The binder covered a strongly acidic face of a DUF177 domain-containing protein from Bacillota. Aspartates and glutamates on strands, loops and short helical stretches surrounded a patch of nonpolar and uncharged side chains.

Target sequence: MRCFGMQINISSIKNEVGASKHAELDETFNPIEFDGEDVKFKEPVRISLDITNAGDFFNVQGTVSTVIELNCGRCLENFNYVLEFDFNEDYYPVKEENKLLEDEEGIPFTGEEINLEPEIKANIQLSIPMRQVCSEECQGLCTHCGVNLNKKQCGCKDDNVDPRMAVLQDLFKKE

The starting design was an arginine-rich, two-helix minibinder of 77 residues: DLRRLRRIIFLLKAILEFLQRMILYLRRQMRRGRRGGGRRRRRRRRRRYRFYLRMYRALRKFLERFLRIYRRLRRRQ

The predicted pose of the binder on its target:
């Protein structure tokens, strides 16, 4: 199912500066690629926006929320991550001859529909943390037996640390 | 070799994390920037925001490519 619901028609507010329109969207997203992995959505992407005619452009602002599944980099368990972020973008109606001005004033569009999809996807990807941990207090896995230390204490006793590993750890710290 | 590739991936992730923070910082400033300066300053911040966002997107494509190569080579070991 391709969800085309990311387009907002502005015909009703196009001719009146200061006019605004509210949009509520609830869209099912296919998994998105992040760091070579597919990130699954556990809930539809809920979008609540106001579109305001500001004269020279249309301001689109509001909130986006969803839940995604991530993998913890310390204990390797899957966990649910709540994504909530503010959306605030200016969309600039352009004639075909004015496409070169897009980067200075906002996002260009033509016609009477604003397509939100590229910016929503970009903002979702931007909001996914680069370092993914299930909890700041995550203990991770035991280096000897691989048990999840958040769930269980293992009886593994620390052997002498390999001296080359200790040197490598110090080098990475100084980086 | 896998060690060199792993190091490249680590550096790309560090750069992307920095860009992410800058982009989010600039976005927050633009949300509040009506009060913080003239039209020239707001336009300059928006231009910087879009520049960093384009860099972020481009570097993510490189990271995805290197991750695919890394996974392929790791499976052969």
């Amino acid at each position: 199912m391709r969800c085309f619901g990311m387009q907002i028609n502005i015909s009703s507010i196009k001719n009146e500066v200061g006019a605004s329109k509210h949009a509520e969207l609830d869209e099912t997203f296919n998994p998105i690629e992040f760091d070579g992995e597919d990130v699954k959505f556990k809930e539809p992407v809920r979008i609540s926006l106001d579109i305001t005619n500001a004269g020279d452009f249309f301001n689109v602002q509001g909130t986006v929320s969803t839940v995604i599944e991530l993998n913890c980099g310390r204990c390797l368990e899957n966990f649910n991550y709540v994504l909530e972020f503010d959306f605030n973008e200016d969309y600039y109606p352009v004639k075909e001859e004015n496409k070169l001005l897009e980067d200075e004033e906002g996002i260009p569009f033509t016609g009477e529909e604003i397509n939100l999809e590229p910016e929503i996807k970009a903002n979702i990807q931007l909001s996914i943390p680069m370092r993914q941990v299930c909890s700041e207090e995550c203990q991770g896995l035991c280096t000897h037996c691989g048990v999840n230390l958040n769930k269980k204490q293992c009886g593994c006793k620390d052997d002498n640390v390999d001296p080359r590993m200790a040197v490598l750890q110090d080098l990475f710290k100084k980086e | 070799d896998l060690r060199r590739l792993r190091r490249i991936i680590f550096l790309l992730k560090a750069i992307l994390e920095f860009l992410q923070r800058m982009i989010l910082y600039l976005r927050r400033q633009m949300r509040r920037g009506r009060r913080g300066g003239g039209r020239r300053r707001r336009r300059r911040r928006r231009r910087r925001y879009r520049f960093y966002l384009r860099m972020y997107r481009a570097l993510r494509k490189f990271l995805e490519r290197f991750l695919r190569i890394y996974r392929r080579l790791r499976r052969r070991q």

All structures and outcomes here were computed, and none was confirmed by experiment. Each variant was built on the best design so far, called the parent.

## Variant 1: R71K

R71 lay in the binder's second helix, with no assignable contacts because the starting design had no reliable placement on the target. Relative to that parent, R71K made the predicted interaction much stronger, and it was kept. K71 formed a salt bridge with target E37 and a hydrogen bond to the backbone of G36. Lysine's compact charged tip may have suited this loop edge better than arginine's broad one.

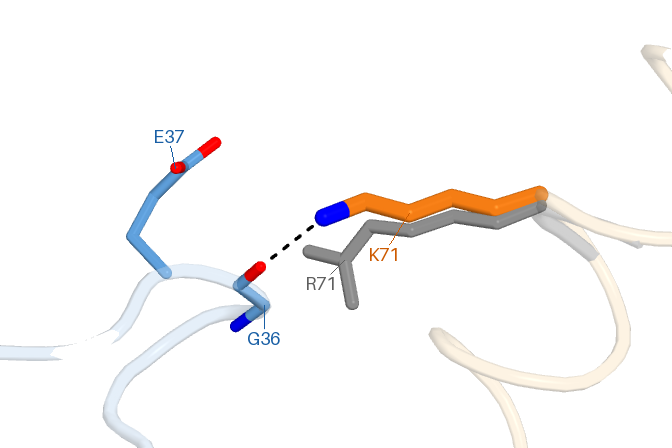
R71K beside target G36 and E37, with the earlier binder overlaid on the new pose, the old side chain gray, the new one orange and target residues blue. Each close-up shows one of several predicted models, with close polar atoms joined by dashes; the description keeps to bonds found in a majority of the models.

## Variant 2: R60K

R60, in the second helix, lay against target F34 and Q125 and paired with D35. After R60K, the binder was predicted to hold the target far more loosely than the parent did. No dependable pose remained. The charge was unchanged, so arginine's reach and flat guanidinium group probably mattered here.

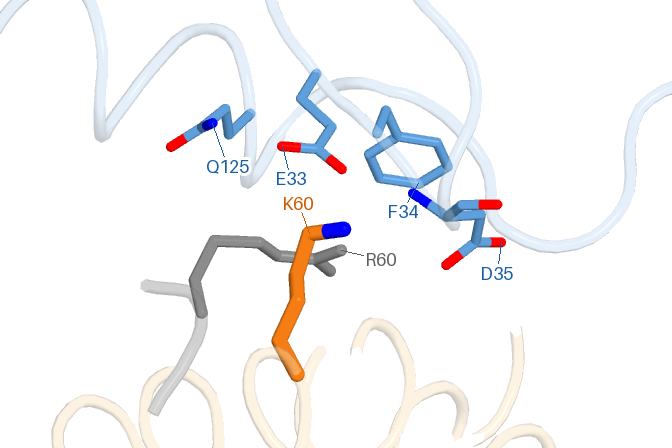
R60K with target E33, F34, D35 and Q125.

## Variant 3: K13R and E64A

K13, in the first helix, grazed target D35. E64, in the second, rested on target E33 and F34 and hydrogen-bonded to the backbone of D35 and G36, despite the like charges nearby. Versus the parent, the pair bound far worse in the prediction and had no settled pose. Alanine could have filled little of E64's space, but neither change was tested alone.

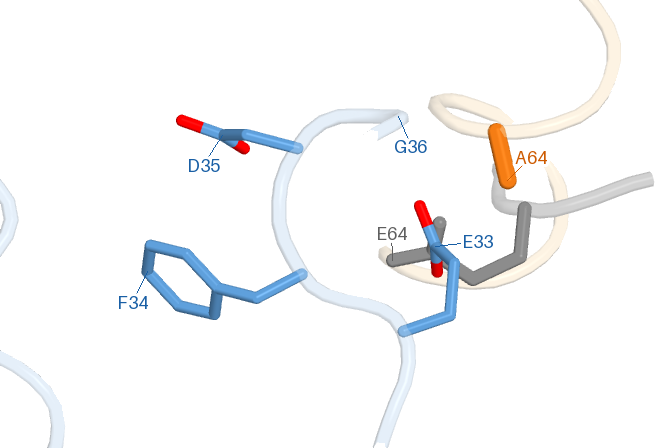
E64A with target E33, F34, D35 and G36.

## Variant 4: Y49A and R68Y

In the second helix, Y49 hydrogen-bonded to target E89, and R68 formed a salt bridge with target E33. Relative to the parent, Y49A with R68Y made the modelled interaction much weaker. The binder could no longer be placed reliably. Each change removed a partner for a target glutamate, and either could have been responsible.

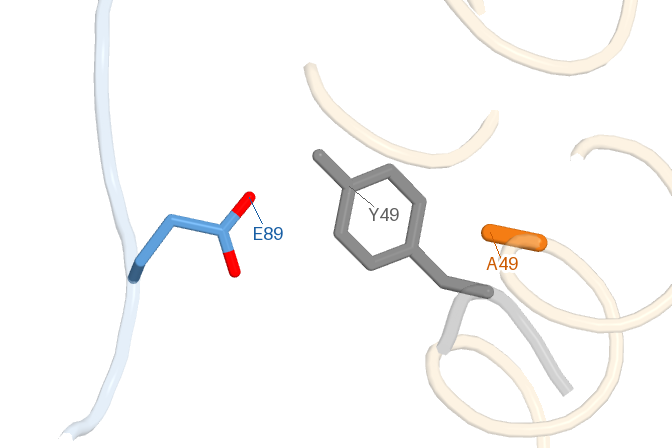
Y49A with target E89.

## Variant 5: R46Y and L53M

Also in the second helix, R46 paired with target D90, while L53 only brushed target E89, A122 and L126. After R46Y and L53M, the binder was expected to hold on far more tightly, and this variant became the parent.

Y46 packed against target E89, D90 and G106, with hydrogen bonds to E89 and the D90 backbone. M53 settled against target A122, N123 and L126. Elsewhere, binder Q20 gained a hydrogen bond to the target's I128 backbone, L24 reached target L126 and R42 bonded to target N88, while R43 stopped packing against target E105. A broad ring and a longer, flexible nonpolar chain plausibly improved the fit, though their shares could not be separated.

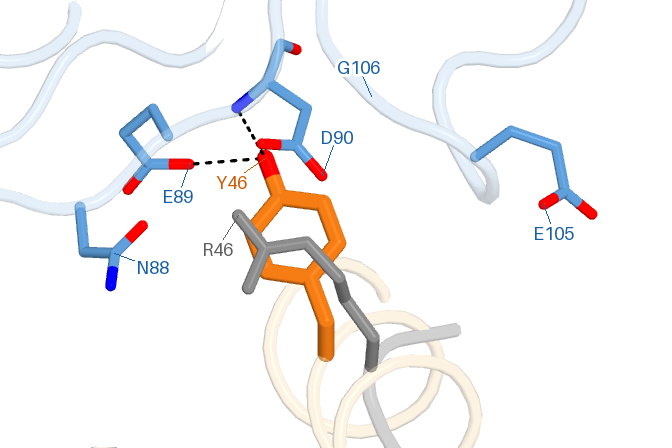
R46Y with target N88, E89, D90, E105 and G106.

## Variant 6: L63Q and E64D

Binder L63 skimmed target D35, next to where E64 met the target's E33–G36 stretch. Versus the parent, L63Q with E64D was predicted to bind far worse. Q63 remained marginal. D64 kept the bond to the target's G36 backbone and stayed near the like charge of E33, but lost its packing. Binder L67 and K71 lost their contacts with target G36, and L24 left target L126. Aspartate may have been too short, although L63Q could have contributed.

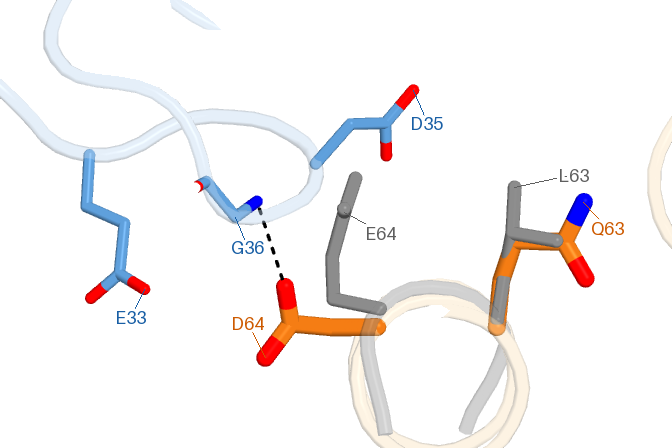
E64D and L63Q with target E33, D35 and G36, the parent overlaid on the new pose.

## Variant 7: R21K and R47K

R21, in the first helix, had no lasting target contact. R47, in the second, lay against target E104 and paired with E105. Relative to the parent, these changes made the computed interaction neither stronger nor weaker, and they were not kept. K21 stayed free and K47 reproduced the arginine's contacts, suggesting that either long cation served there. Packing of binder L24 on target L126 and of binder R54 on target D103 lapsed without evident cost.

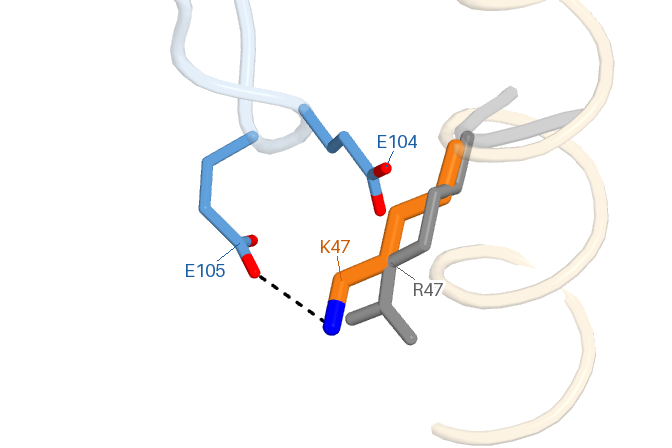
R47K with target E104 and E105.

## Variant 8: E64Q

Binder E64 packed against target E33 and F34 and bonded to the D35 and G36 backbone. After E64Q, the binder was predicted to hold on about as tightly as the parent, which was retained. Q64 kept only the packing against target E33. Binder L67 left target G36, and K71 lost its salt bridge to target E37. Relief of charge repulsion may have offset these losses. Neither the negative charge nor the backbone bonds appeared indispensable.

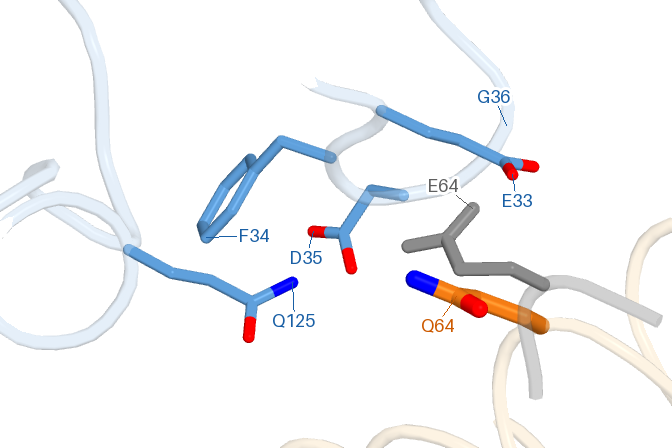
E64Q with target E33, F34, D35, G36 and Q125.

## Variant 9: Y49L and E64I

Binder Y49 both packed against and hydrogen-bonded to target E89, while E64 lay along target E33–G36. Versus the parent, Y49L with E64I bound far worse in the model, with no trustworthy pose. Both changes put purely nonpolar side chains beside target carboxylates, a likely mismatch that could not be pinned on either one.

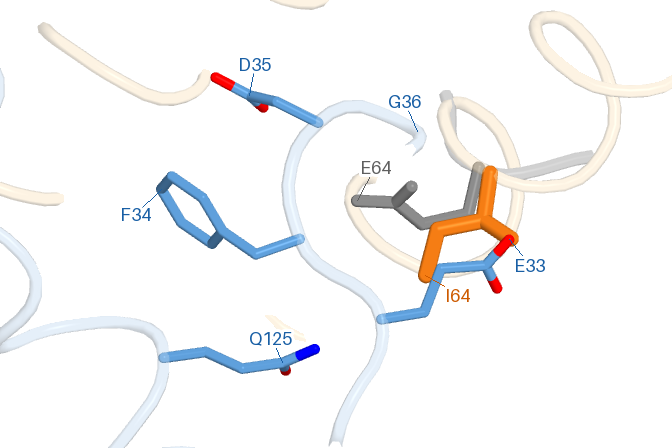
E64I overlaid on the parent's pose, with target E33, F34, D35, G36 and Q125.

## Variant 10: K13R and Y49K

Binder K13 made only glancing contact with target D35, and Y49 rested on target E89. Relative to the parent, K13R with Y49K made the predicted interaction stronger, and both were carried forward.

R13 formed a salt bridge with target D35 and lay against M130. K49 paired with target E89 and bonded to the N88 backbone. Binder L16 also reached target M130, and R27 gained packing and a backbone bond at target D86, while L24 left target L126. The new charge pairs probably helped, though neither was isolated. K13R's presence here pointed toward E64A as the liability in variant 3.

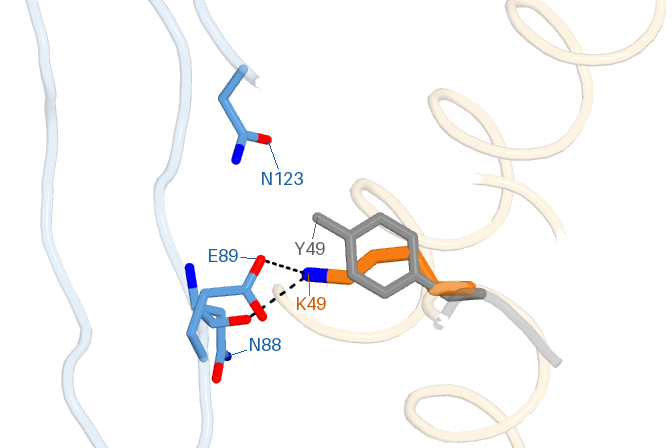
Y49K with target N88, E89 and N123.

## Variant 11: Q20N and R57I

Q20, in the first helix, lay on target L126 and bonded to the backbone of L126 and I128. R57, in the second, paired with target E119 and covered A122. After Q20N and R57I, the expected hold on the target was far looser than the parent's. No clear pose emerged. Asparagine may have fallen short of the backbone, and isoleucine could not supply the salt bridge.

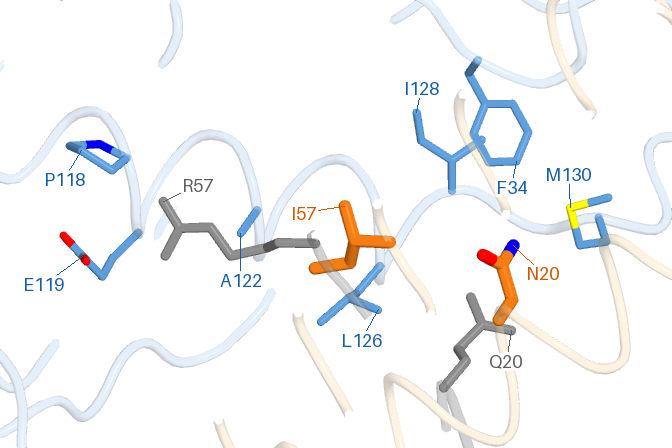
Q20N and R57I with target F34, P118, E119, A122, L126, I128 and M130.

## Variant 12: E64F

In this parent, binder E64 packed against target E33, F34 and D35 and retained its backbone bonds. Versus the parent, E64F was predicted to bind far worse. The pose became uncertain. A bulky nonpolar ring probably fitted poorly among the carboxylates and exposed backbone, even with target F34 nearby.

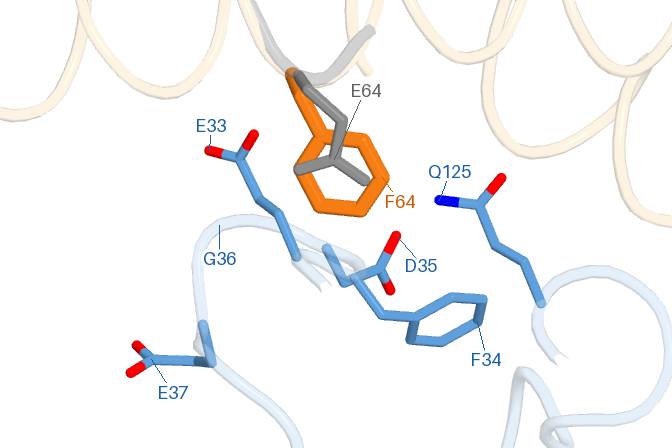
E64F overlaid on the parent's pose, with target E33 through E37 and Q125.

## Variant 13: E17D and Q20W

In the first helix, E17 lay against target M130 and paired with R131, while Q20 bonded to the target's L126 and I128 backbone. Relative to the parent, E17D with Q20W made the computed interaction much weaker. No reliable placement was found. The shorter acid may have missed its partner, or tryptophan may have crowded the backbone site.

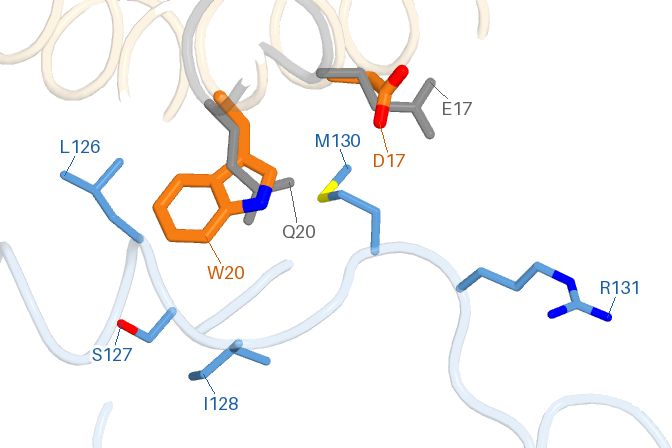
Q20W and E17D with target L126, S127, I128, M130 and R131.

## Variant 14: E64L

Binder E64 ran along target E33–G36, packing and hydrogen-bonding there. After E64L, the modelled binder held on far more loosely than the parent. The pose shifted, leaving L64 just grazing target E37. Binder R60 lost its salt bridge to target D35, and R54 and R57 lost their packing on target D103 and A122, respectively. Since glutamine was tolerated, position 64 seemed to need polarity along with adequate length.

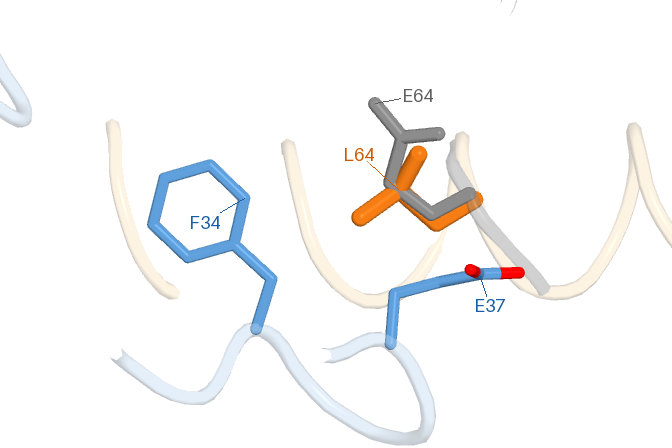
E64L with target F34 and E37, the parent overlaid on the new pose.

## Variant 15: R13Q and R27Q

Binder R13 bridged to target D35 and covered M130. R27, also in the first helix, packed against target F85 and D86 and hydrogen-bonded to N123, S127 and the D86 backbone. Versus the parent, the pair was expected to bind worse. Q13 scarcely reached target M130, and Q27 kept only the backbone bond. Binder L16 left target M130, and M53 left target A122 and L126. Glutamine likely lacked the reach and charge needed at one or both sites.

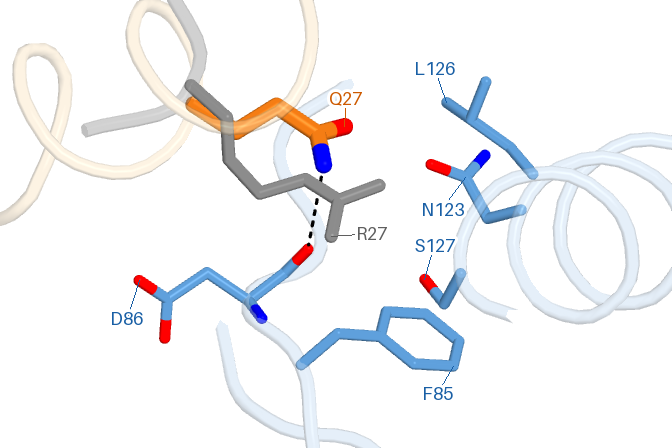
R27Q with target F85, D86, N123, L126 and S127.

## Variant 16: R31Q and M53K

R31, in the first helix, paired with target D86, and binder M53 lay on target A122 and L126. Relative to the parent, R31Q with M53K made the predicted interaction much weaker. The binder had no well-defined pose. Losing a salt bridge, placing a charge on the nonpolar patch, or both could have explained this.

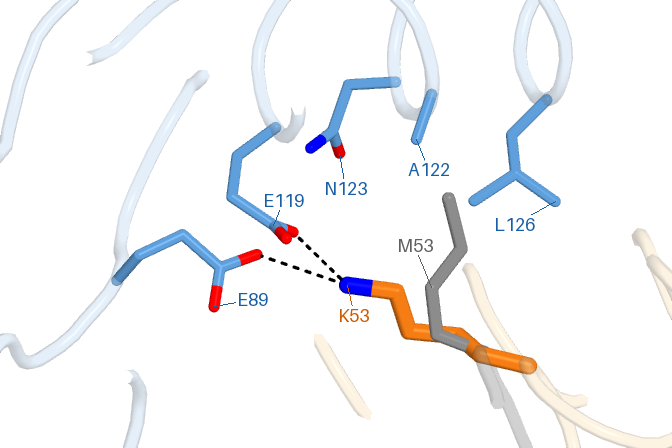
M53K with target E89, E119, A122, N123 and L126.

## Variant 17: R42H and R68E

In the second helix, R42 bonded to target N88 and paired with D90, while R68 paired with target E33. After R42H and R68E, the binder was predicted to hold on about as tightly as the parent, and neither change was kept. H42 only brushed target N88, and E68 had no persistent contact. Binder R13 gained a bond to the target's M130 backbone, but Q20 lost packing on target L126 and R27 lost its contacts with target D86. The contacts did not explain the even outcome, though both salt bridges appeared dispensable.

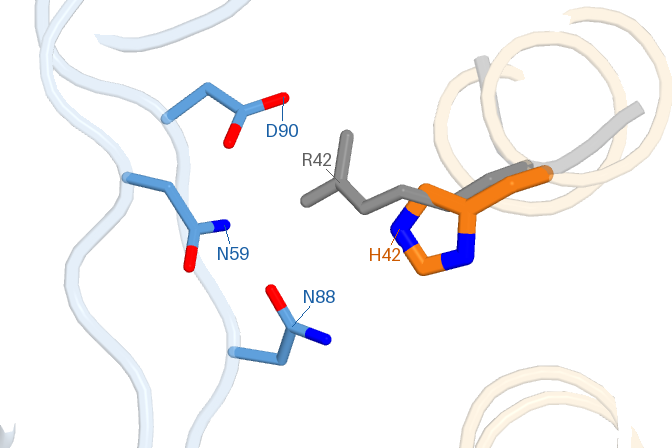
R42H with target N59, N88 and D90.

## What the predictions favored

Variant 10 was the best design, carrying K13R, R46Y, Y49K, L53M and R71K. It had a confidently modelled interface and was predicted to bind far better than the start.

Final sequence: DLRRLRRIIFLLRAILEFLQRMILYLRRQMRRGRRGGGRRRRRRRYRRKRFYMRMYRALRKFLERFLRIYKRLRRRQ

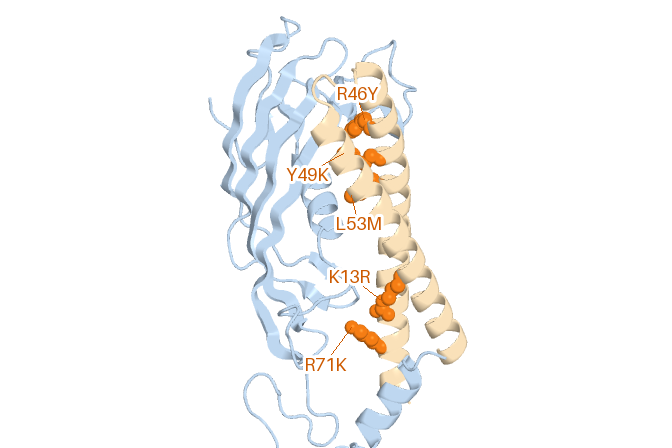
The final complex, with the target pale blue, the binder pale orange and side chains that differ from the start shown as orange spheres.

The predictions favored long positive side chains facing the target's acids. Single changes supported arginine at binder position 60, beside target F34 and D35, and lysine at 71, beside target E37, so the two cations were not always interchangeable. Paired changes supported R13 at target D35 and K49 at target E89. Binder R43, R50 and R54 also engaged the target's acids, mainly along D103–E105, but were never varied. Positions 21, 42, 47 and 68 tolerated the paired changes in variants 7 and 17.

Close packing also appeared to matter, with binder Y46 over target E89, D90 and G106, and M53 on target A122 and L126. Binder E17, Q20, R27, R31 and R57 supplied polar contacts that looked worth preserving, although each was changed only alongside another residue.

At binder position 64, the predictions favored glutamate or glutamine and disfavored leucine and phenylalanine. On less direct evidence, they also argued against shortening that side chain, resizing Q20, making position 49 nonpolar or putting a charge at 53.